User: Which surface of the target does this minibinder cover? The target is a Paenibacillus proteinase inhibitor I42 chagasin domain-containing protein.

Target sequence: MIISIEEKDNGKILRLKKGEAFQITLLENASTGYTWLEEIVSEKNVVLLEKEDYVGNHTVIGGSGVRAWTYTANEAGQRKVRFHYQRPWLQEAVKSFEITVIVI

Starting binder: QEEIDEFFPGPNGFFVKKDGETYYQANAKRTEDGKWYIIFRNENKEEIIAEQLSDKKVKFIFPSGSTVEVDIQ

Predicted starting complex, target first:
């Protein structure tokens, strides 16, 4: 069973037990040079990134797809999972997303 | 001497071409100081890492461990 987290869940607190998994899905128009950059944190072992995928909209050239990150709860603790949507070369993010994950 | 053929945004994210192979964005990260870091992976799960060094310079790290620095306009 994978808990699904979407853009509407921005700012939420997710409470998990060890071994539970969650997936974050965010819209991304990859052909524009914008992508979601995950912020590096010191608490990296609380949840582990298992997989990052992108599902494009192949029926519309230049259309938005969905980027997905699958994590598992690994160690007891608290970790913020935060993303910035930007062209990497440019310093300003046009939007951000975050959740706080608490593992017991 | 290793080289990068292409480094561009594509329909599924950023990609890197090297020696006739295409490596696709597998993970993109941002450091506390705002620099970016992207892991690219091919179908054989070999990885190239692109690490921003400055506003106009990127370091590529190849599966062999060798590196190259490239200026970006």
């Amino acid at each position: 069973m994978i808990i699904s987290i979407e853009e509407k869940d921005n700012g939420k607190i997710l409470r998990l037990k060890k071994g539970e998994a969650f997936q974050i899905t965010l819209l991304e128009n990859a052909s524009t040079g914008y992508t979601w950059l995950e912020e590096i944190v010191s608490e990296k072992n609380v949840v582990l990134l298992e997989k990052e995928d992108y599902v494009g909209n192949h029926t519309v050239i230049g259309g938005s797809g969905v980027r997905a990150w699958t994590y598992t709860a690994n160690e007891a603790g608290q970790r913020k999972v935060r993303f910035h949507y930007q062209r990497p070369w440019l310093q300003e993010a046009v939007k951000s997303f975050e959740i706080t994950v608490i593992v017991i | 001497q290793e080289e990068i053929d292409e480094f561009f945004p594509g329909p599924n994210g950023f990609f890197v071409k090297k020696d006739g192979e295409t490596y696709y964005q597998a993970n993109a990260k941002r450091t506390e100081d705002g620099k970016w870091y992207i892991i690219f992976r091919n179908e054989n799960k070999e990885e190239i890492i692109a690490e921003q060094l400055s506003d106009k310079k990127v370091k590529f790290i190849f599966p062999s461990g060798s590196t190259v620095e490239v200026d970006i306009q």

Reply: It covers the target strand from Thr35 to Glu39, neighbouring Ile40, the loop bearing Pro88 and Trp89, and a patch around Glu52, Tyr54 and Arg67. The binder's third strand pairs backbone to backbone with target Glu38 and Ile40. All structures and binding effects here are computed, not measured.

User: What does Ala28→Trp do in that third strand?

Reply: Binder Ala28 shares a backbone hydrogen bond with target Glu38. The variant scores far below the parent sequence, meaning the best design so far. No reliable pose emerges, but the indole probably lacks room where the strands meet.

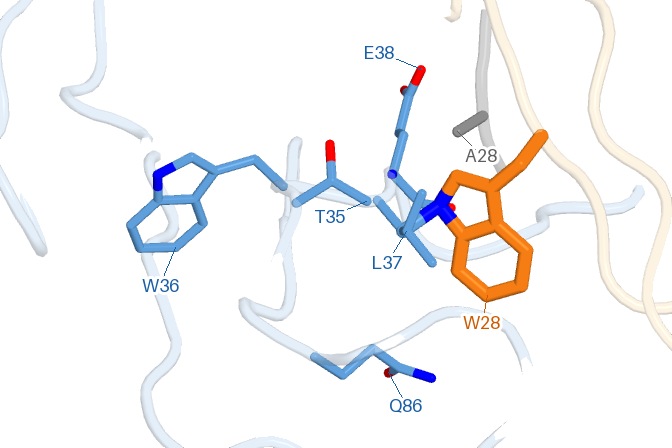
Ala28→Trp, with the old side chain gray, the new one orange, and target Thr35 to Glu38 and Gln86 blue. Here and below, any dashes link polar atoms that lie close in one sampled model; the text counts only contacts that most of the models share.

User: And Lys29→Ile, next door?

Reply: Lys29 rests against target Ile40. Predicted affinity falls sharply with isoleucine, and the binder's placement becomes uncertain. Losing a flexible, positive side chain near target Glu38 may outweigh any hydrophobic gain.

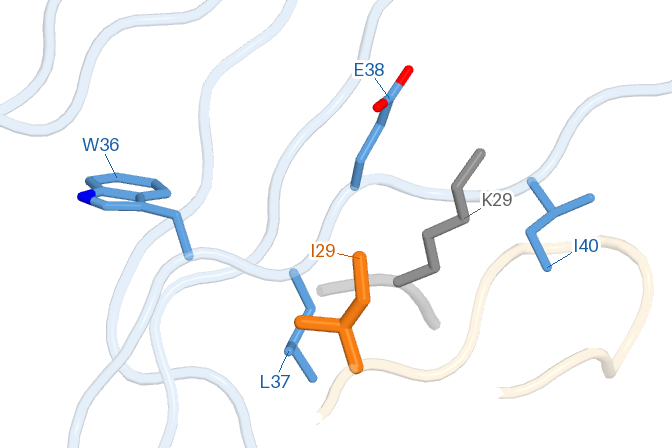
Lys29→Ile overlaid on the parent pose, near target Glu38 and Ile40.

User: What about Arg30→Pro?

Reply: Arg30, also in the third strand, pairs with the backbone of target Glu38 and Ile40, lies against Leu37 and His84, and hydrogen-bonds to Gln86. Proline is predicted to be strongly deleterious. There is no trustworthy pose, but proline lacks an amide hydrogen and likely disrupts the strand pairing.

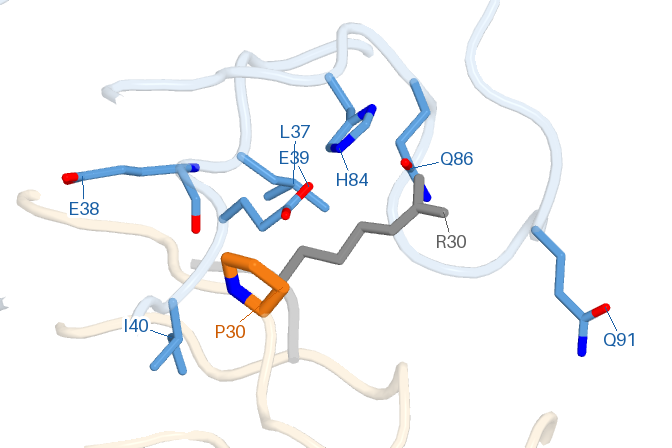
Arg30→Pro overlaid on the parent pose, with target Leu37 to Ile40, His84 and Gln86.

User: How does Ala28→Lys fare?

Reply: This again replaces the alanine paired with target Glu38, and it is predicted to diminish binding greatly. The complex cannot be modelled with confidence. Even a flexible side chain may be too long here.

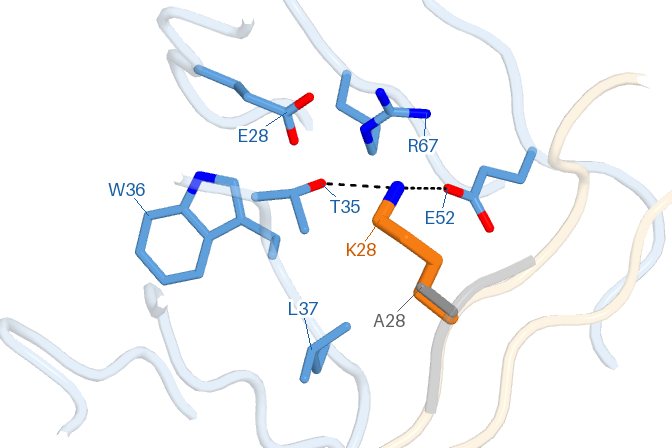
Ala28→Lys among target Thr35, Trp36, Leu37, Glu52 and Arg67.

User: What happens with Phe7→Met?

Reply: Phe7, in the binder's first strand, leans on target Trp89. The substitution is predicted to be neutral and is not kept. Methionine finds no lasting contact with the target, suggesting that this aromatic contact contributes little.

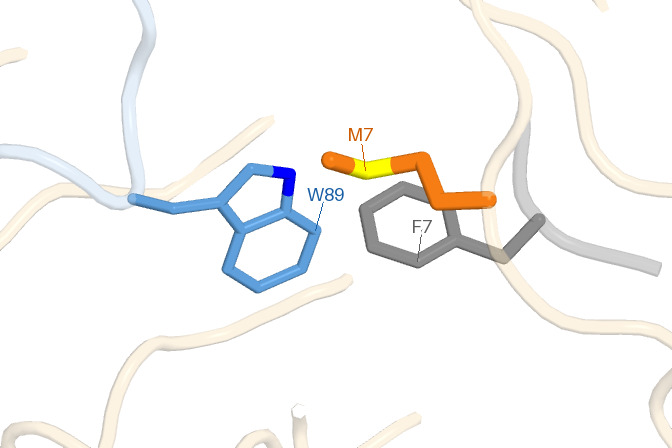
Phe7→Met beside target Trp89.

User: And Ala28→Leu?

Reply: With leucine replacing the alanine bonded to target Glu38, predicted affinity falls steeply. No dependable pose results, and crowding at the strand pairing is again a plausible cause.

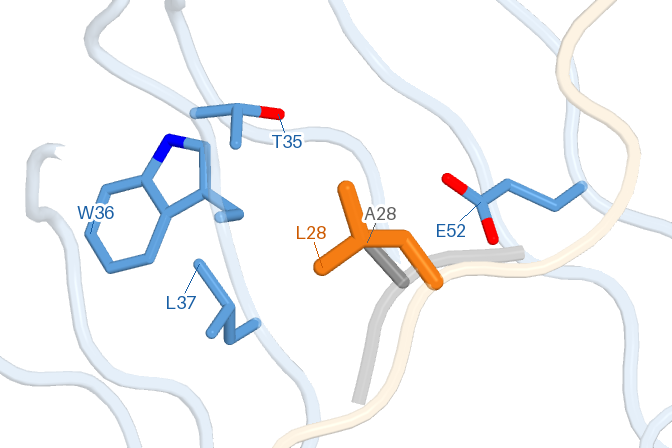
Ala28→Leu with target Thr35, Trp36, Leu37 and Glu52.

User: What does Lys29→Leu do?

Reply: It removes the lysine lying against target Ile40, and the variant scores far below the parent sequence. Its placement is unresolved. Leucine branches differently from isoleucine yet fares similarly, which points toward the lost charge or polarity.

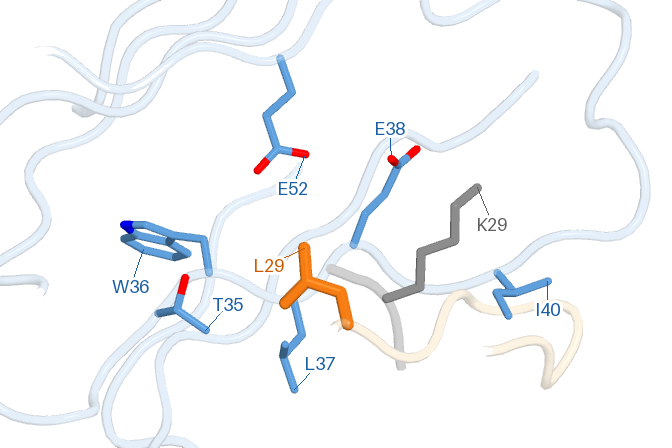
Lys29→Leu overlaid on the parent pose, near target Leu37, Glu38 and Ile40.

User: How about Thr31→Trp?

Reply: Thr31, further along the third strand, only grazes target Ile40. Tryptophan is predicted to be deleterious. It gets no better hold on Ile40, and the binder shifts. Binder Asn27 gains hydrogen bonds to target Thr35 and Glu38, and binder Ala28 meets Ile40, but binder Pro9 and Phe14 leave target Gly33, and binder Asn12 leaves Tyr54. Those losses may outweigh the gains.

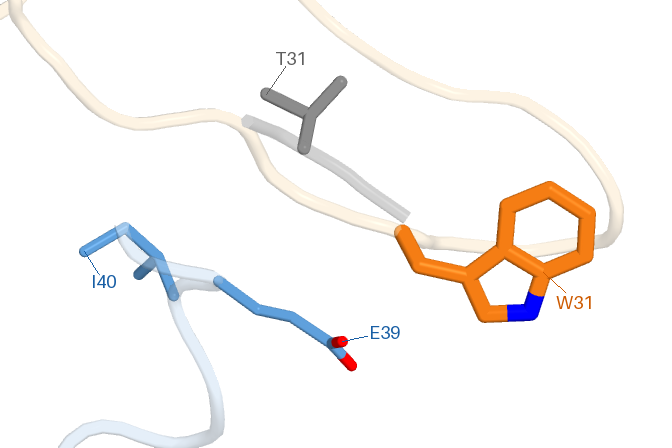
Thr31→Trp beside target Glu39 and Ile40.

User: And Ala26→Asn?

Reply: Ala26, in the same strand, has only marginal contact with target Glu52. This variant scores below the parent sequence. Asn26 makes a backbone hydrogen bond to target Arg67, so the contacts do not explain the decline.

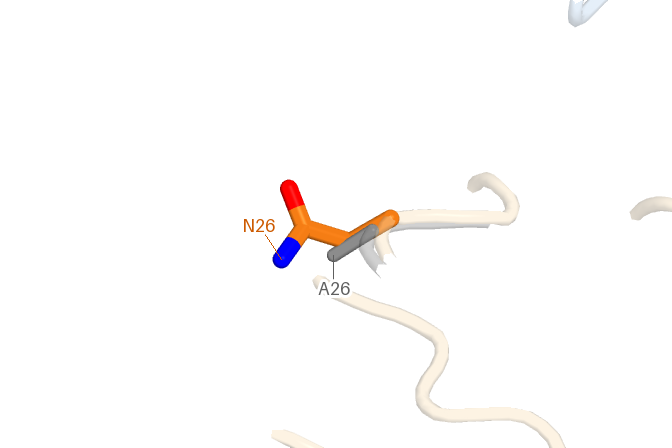
Ala26→Asn, with the old binder overlaid on the new pose and no target residue near enough to draw.

User: What comes of Ala28→Tyr?

Reply: The alanine paired with target Glu38 gives way to a phenol ring, which is predicted to diminish binding severely. The pose is again uncertain. Aromatic, aliphatic and charged replacements behave alike, so size is the likeliest problem.

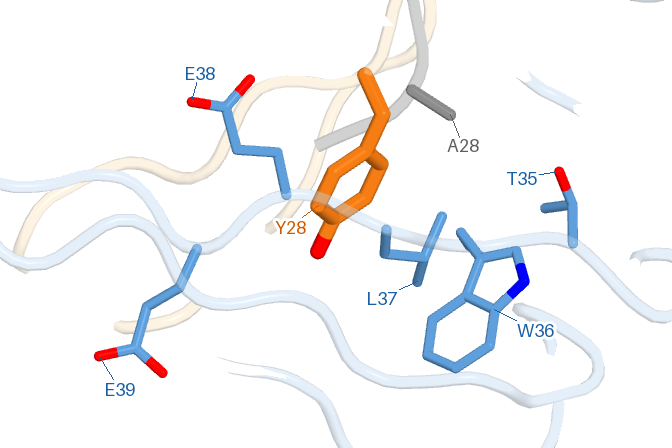
Ala28→Tyr overlaid on the parent pose, along target Thr35 to Glu39.

User: What about Phe7→Val?

Reply: This removes the ring touching target Trp89. Predicted affinity holds about level, and the parent sequence remains the starting one. Valine has no persistent target contact, while binder Gln25 and Asn27 gain hydrogen bonds to target Glu52. As with methionine, the ring appears dispensable.

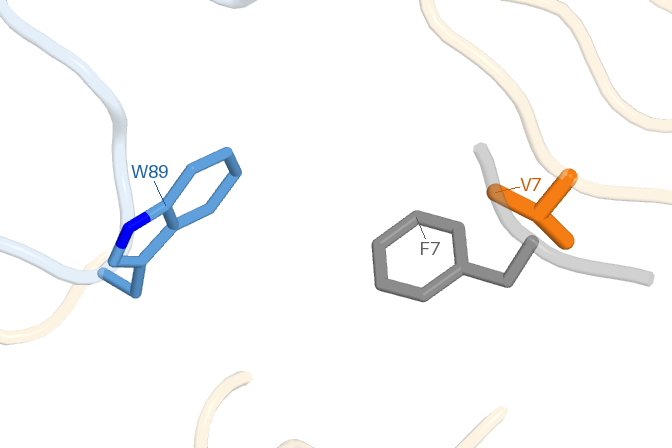
Phe7→Val beside target Trp89.

User: How does Asn12→Gln fare?

Reply: Asn12, in a binder loop, sits against target Tyr54 and makes a backbone hydrogen bond to Arg67. Glutamine is predicted to be beneficial and joins the parent sequence. It keeps both interactions, while binder Phe7 loses touch with target Trp89. The longer side chain might fit Tyr54 more comfortably, but the contacts show no clear cause.

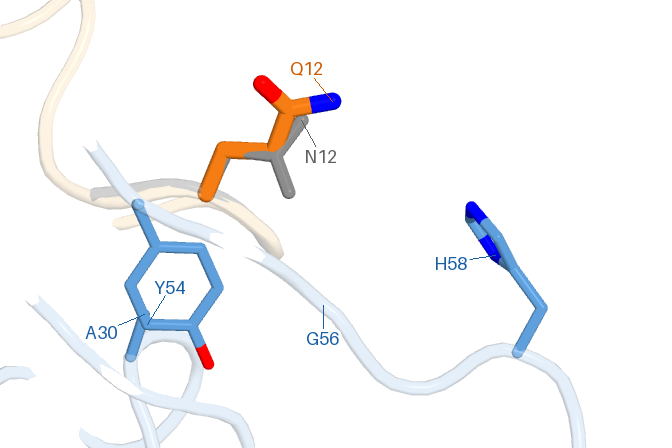
Asn12→Gln with target Ala30, Tyr54, Gly56 and His58.

User: And Trp36→Ala, in the binder's fourth strand?

Reply: In the current parent sequence, this tryptophan touches target Pro88 and hydrogen-bonds to its backbone. Predicted affinity rises with alanine, which is carried forward. Ala36 and binder Ile38 both contact target Pro88 and Trp89, and binder Phe7 regains Trp89 as Phe14 loses it. Removing bulk probably lets the target loop settle against the binder's sheet.

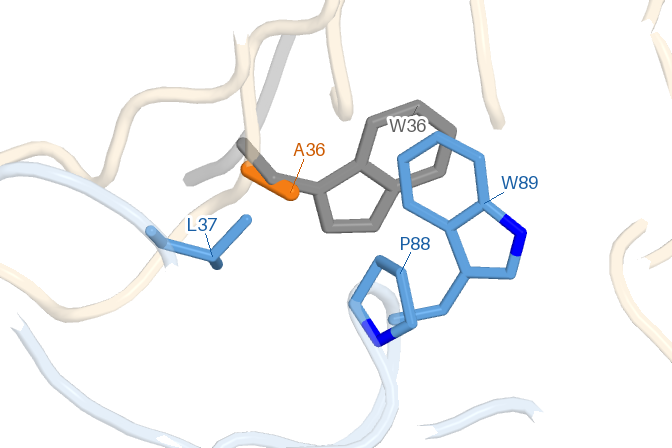
Binder Trp36→Ala facing target Leu37, Pro88 and Trp89.

User: What does Arg30→Ile do?

Reply: Besides its backbone pairing, Arg30 contacts target Leu37, His84 and Gln86. Isoleucine is predicted to be neutral, so arginine stays. Ile30 keeps the backbone bonds to target Glu38 and Ile40 and touches Leu37 and Glu39, while binder Gly34 gains a backbone hydrogen bond to target Gln91. The His84 and Gln86 contacts seem replaceable.

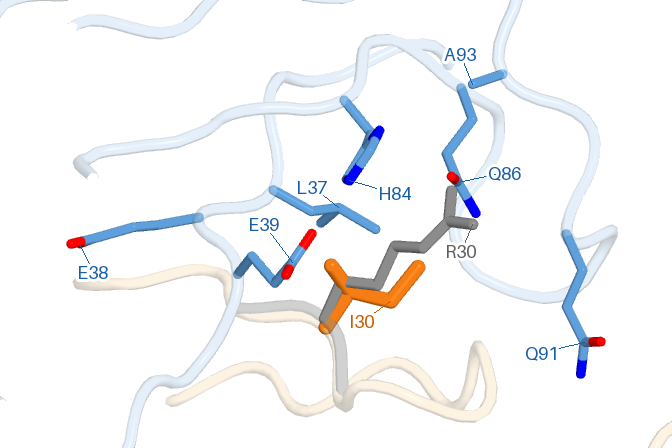
Arg30→Ile among target Leu37, Glu39, His84, Gln86 and Gln91.

User: And Arg30→Ala?

Reply: This trims away most of the side chain that reaches target His84 and Gln86. The variant scores about level with the parent sequence and is not adopted. Alanine retains the backbone pairing and the contact with target Leu37, and binder Gly34 and Gln52 gain hydrogen bonds to target Gln91. The backbone appears to matter most here.

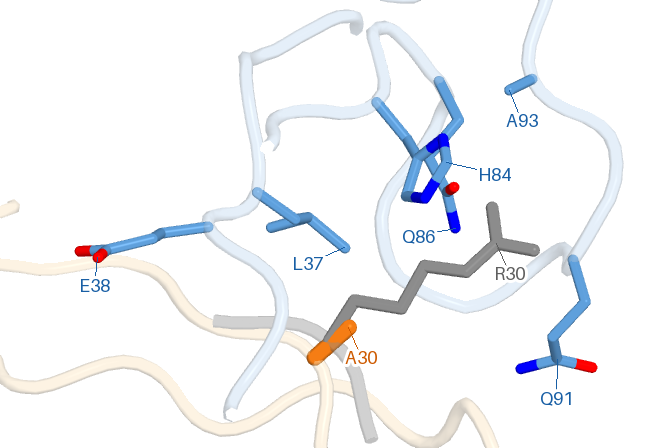
Arg30→Ala among target Leu37, Glu38, His84, Gln86 and Gln91.

User: How about Lys29→Arg?

Reply: Lys29 still rests on target Ile40. Arginine is predicted to boost binding and enters the parent sequence. It lies against both Ile40 and Glu38. Binder Glu32 now meets target Glu39 despite their like charges, while binder Ala36 loses target Pro88 and binder Ile38 loses Trp89. Longer reach with the positive charge retained may suit this acidic edge, though no salt bridge is modelled.

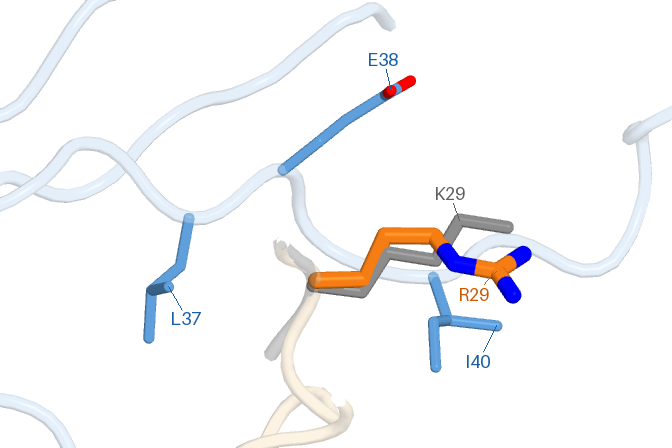
Lys29→Arg beside target Leu37, Glu38 and Ile40.

User: What does Arg30→Pro do in this parent sequence?

Reply: Arg30 still pairs with target Glu38 and Ile40 and contacts Leu37, His84 and Gln86. Predicted affinity again falls sharply, and proline is not kept. No convincing pose forms, presumably because the other substitutions cannot make up for broken strand pairing.

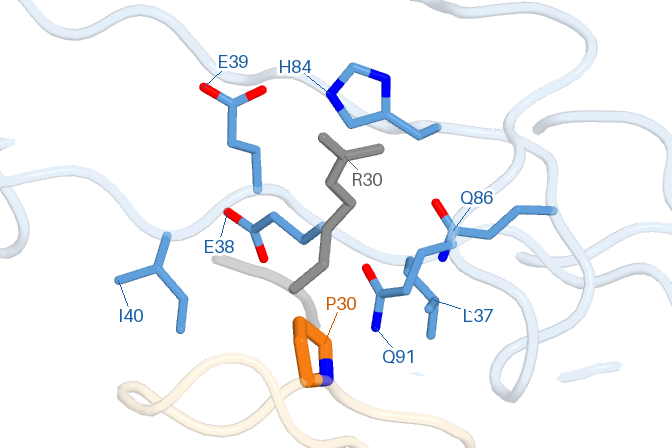
Arg30→Pro overlaid on the updated parent pose, with target Leu37 to Ile40, His84 and Gln86.

User: Which design is best overall?

Reply: The one carrying Asn12→Gln, Trp36→Ala and Lys29→Arg scores far above the start and has a confidently predicted interface.

Final binder: QEEIDEFFPGPQGFFVKKDGETYYQANARRTEDGKAYIIFRNENKEEIIAEQLSDKKVKFIFPSGSTVEVDIQ

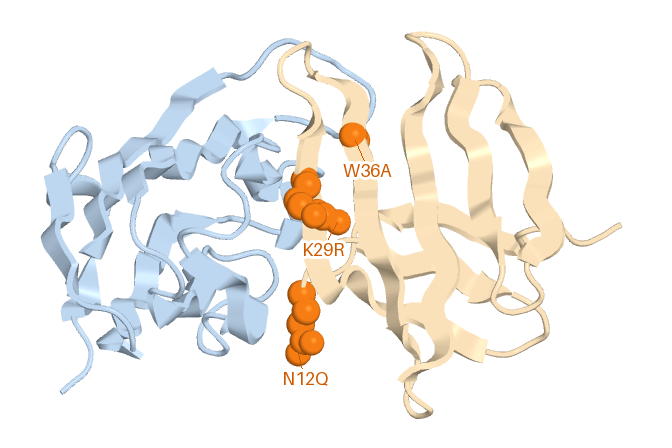
The final complex, with the target pale blue, the binder pale orange, and the substituted Gln12, Arg29 and Ala36 side chains as orange spheres.

User: So what does this target want from a binder?

Reply: The predictions favor a strand whose positions 28 and 30 pair with the backbone of target Glu38 and Ile40. Position 28 does best as a small alanine, and position 29 as a long, positive residue, preferably arginine. Position 30 accepts arginine, isoleucine or alanine.

Around target Pro88 and Trp89, they favor a small residue at binder position 36 within a mostly hydrophobic surface, formed in the final model by Phe7, Phe14, Ile38, Gln52, Val58 and Ile72. Position 7 also tolerates methionine or valine. Glutamine is preferred to asparagine at position 12, against target Tyr54. Binder Gln25 and Asn27 hydrogen-bond to target Thr35 and Glu52, though no variant tests them.

The substitutions predicted to diminish binding, and so best avoided, are larger side chains at 28, branched hydrophobics at 29, proline at 30 and, less severely, tryptophan at 31 or asparagine at 26.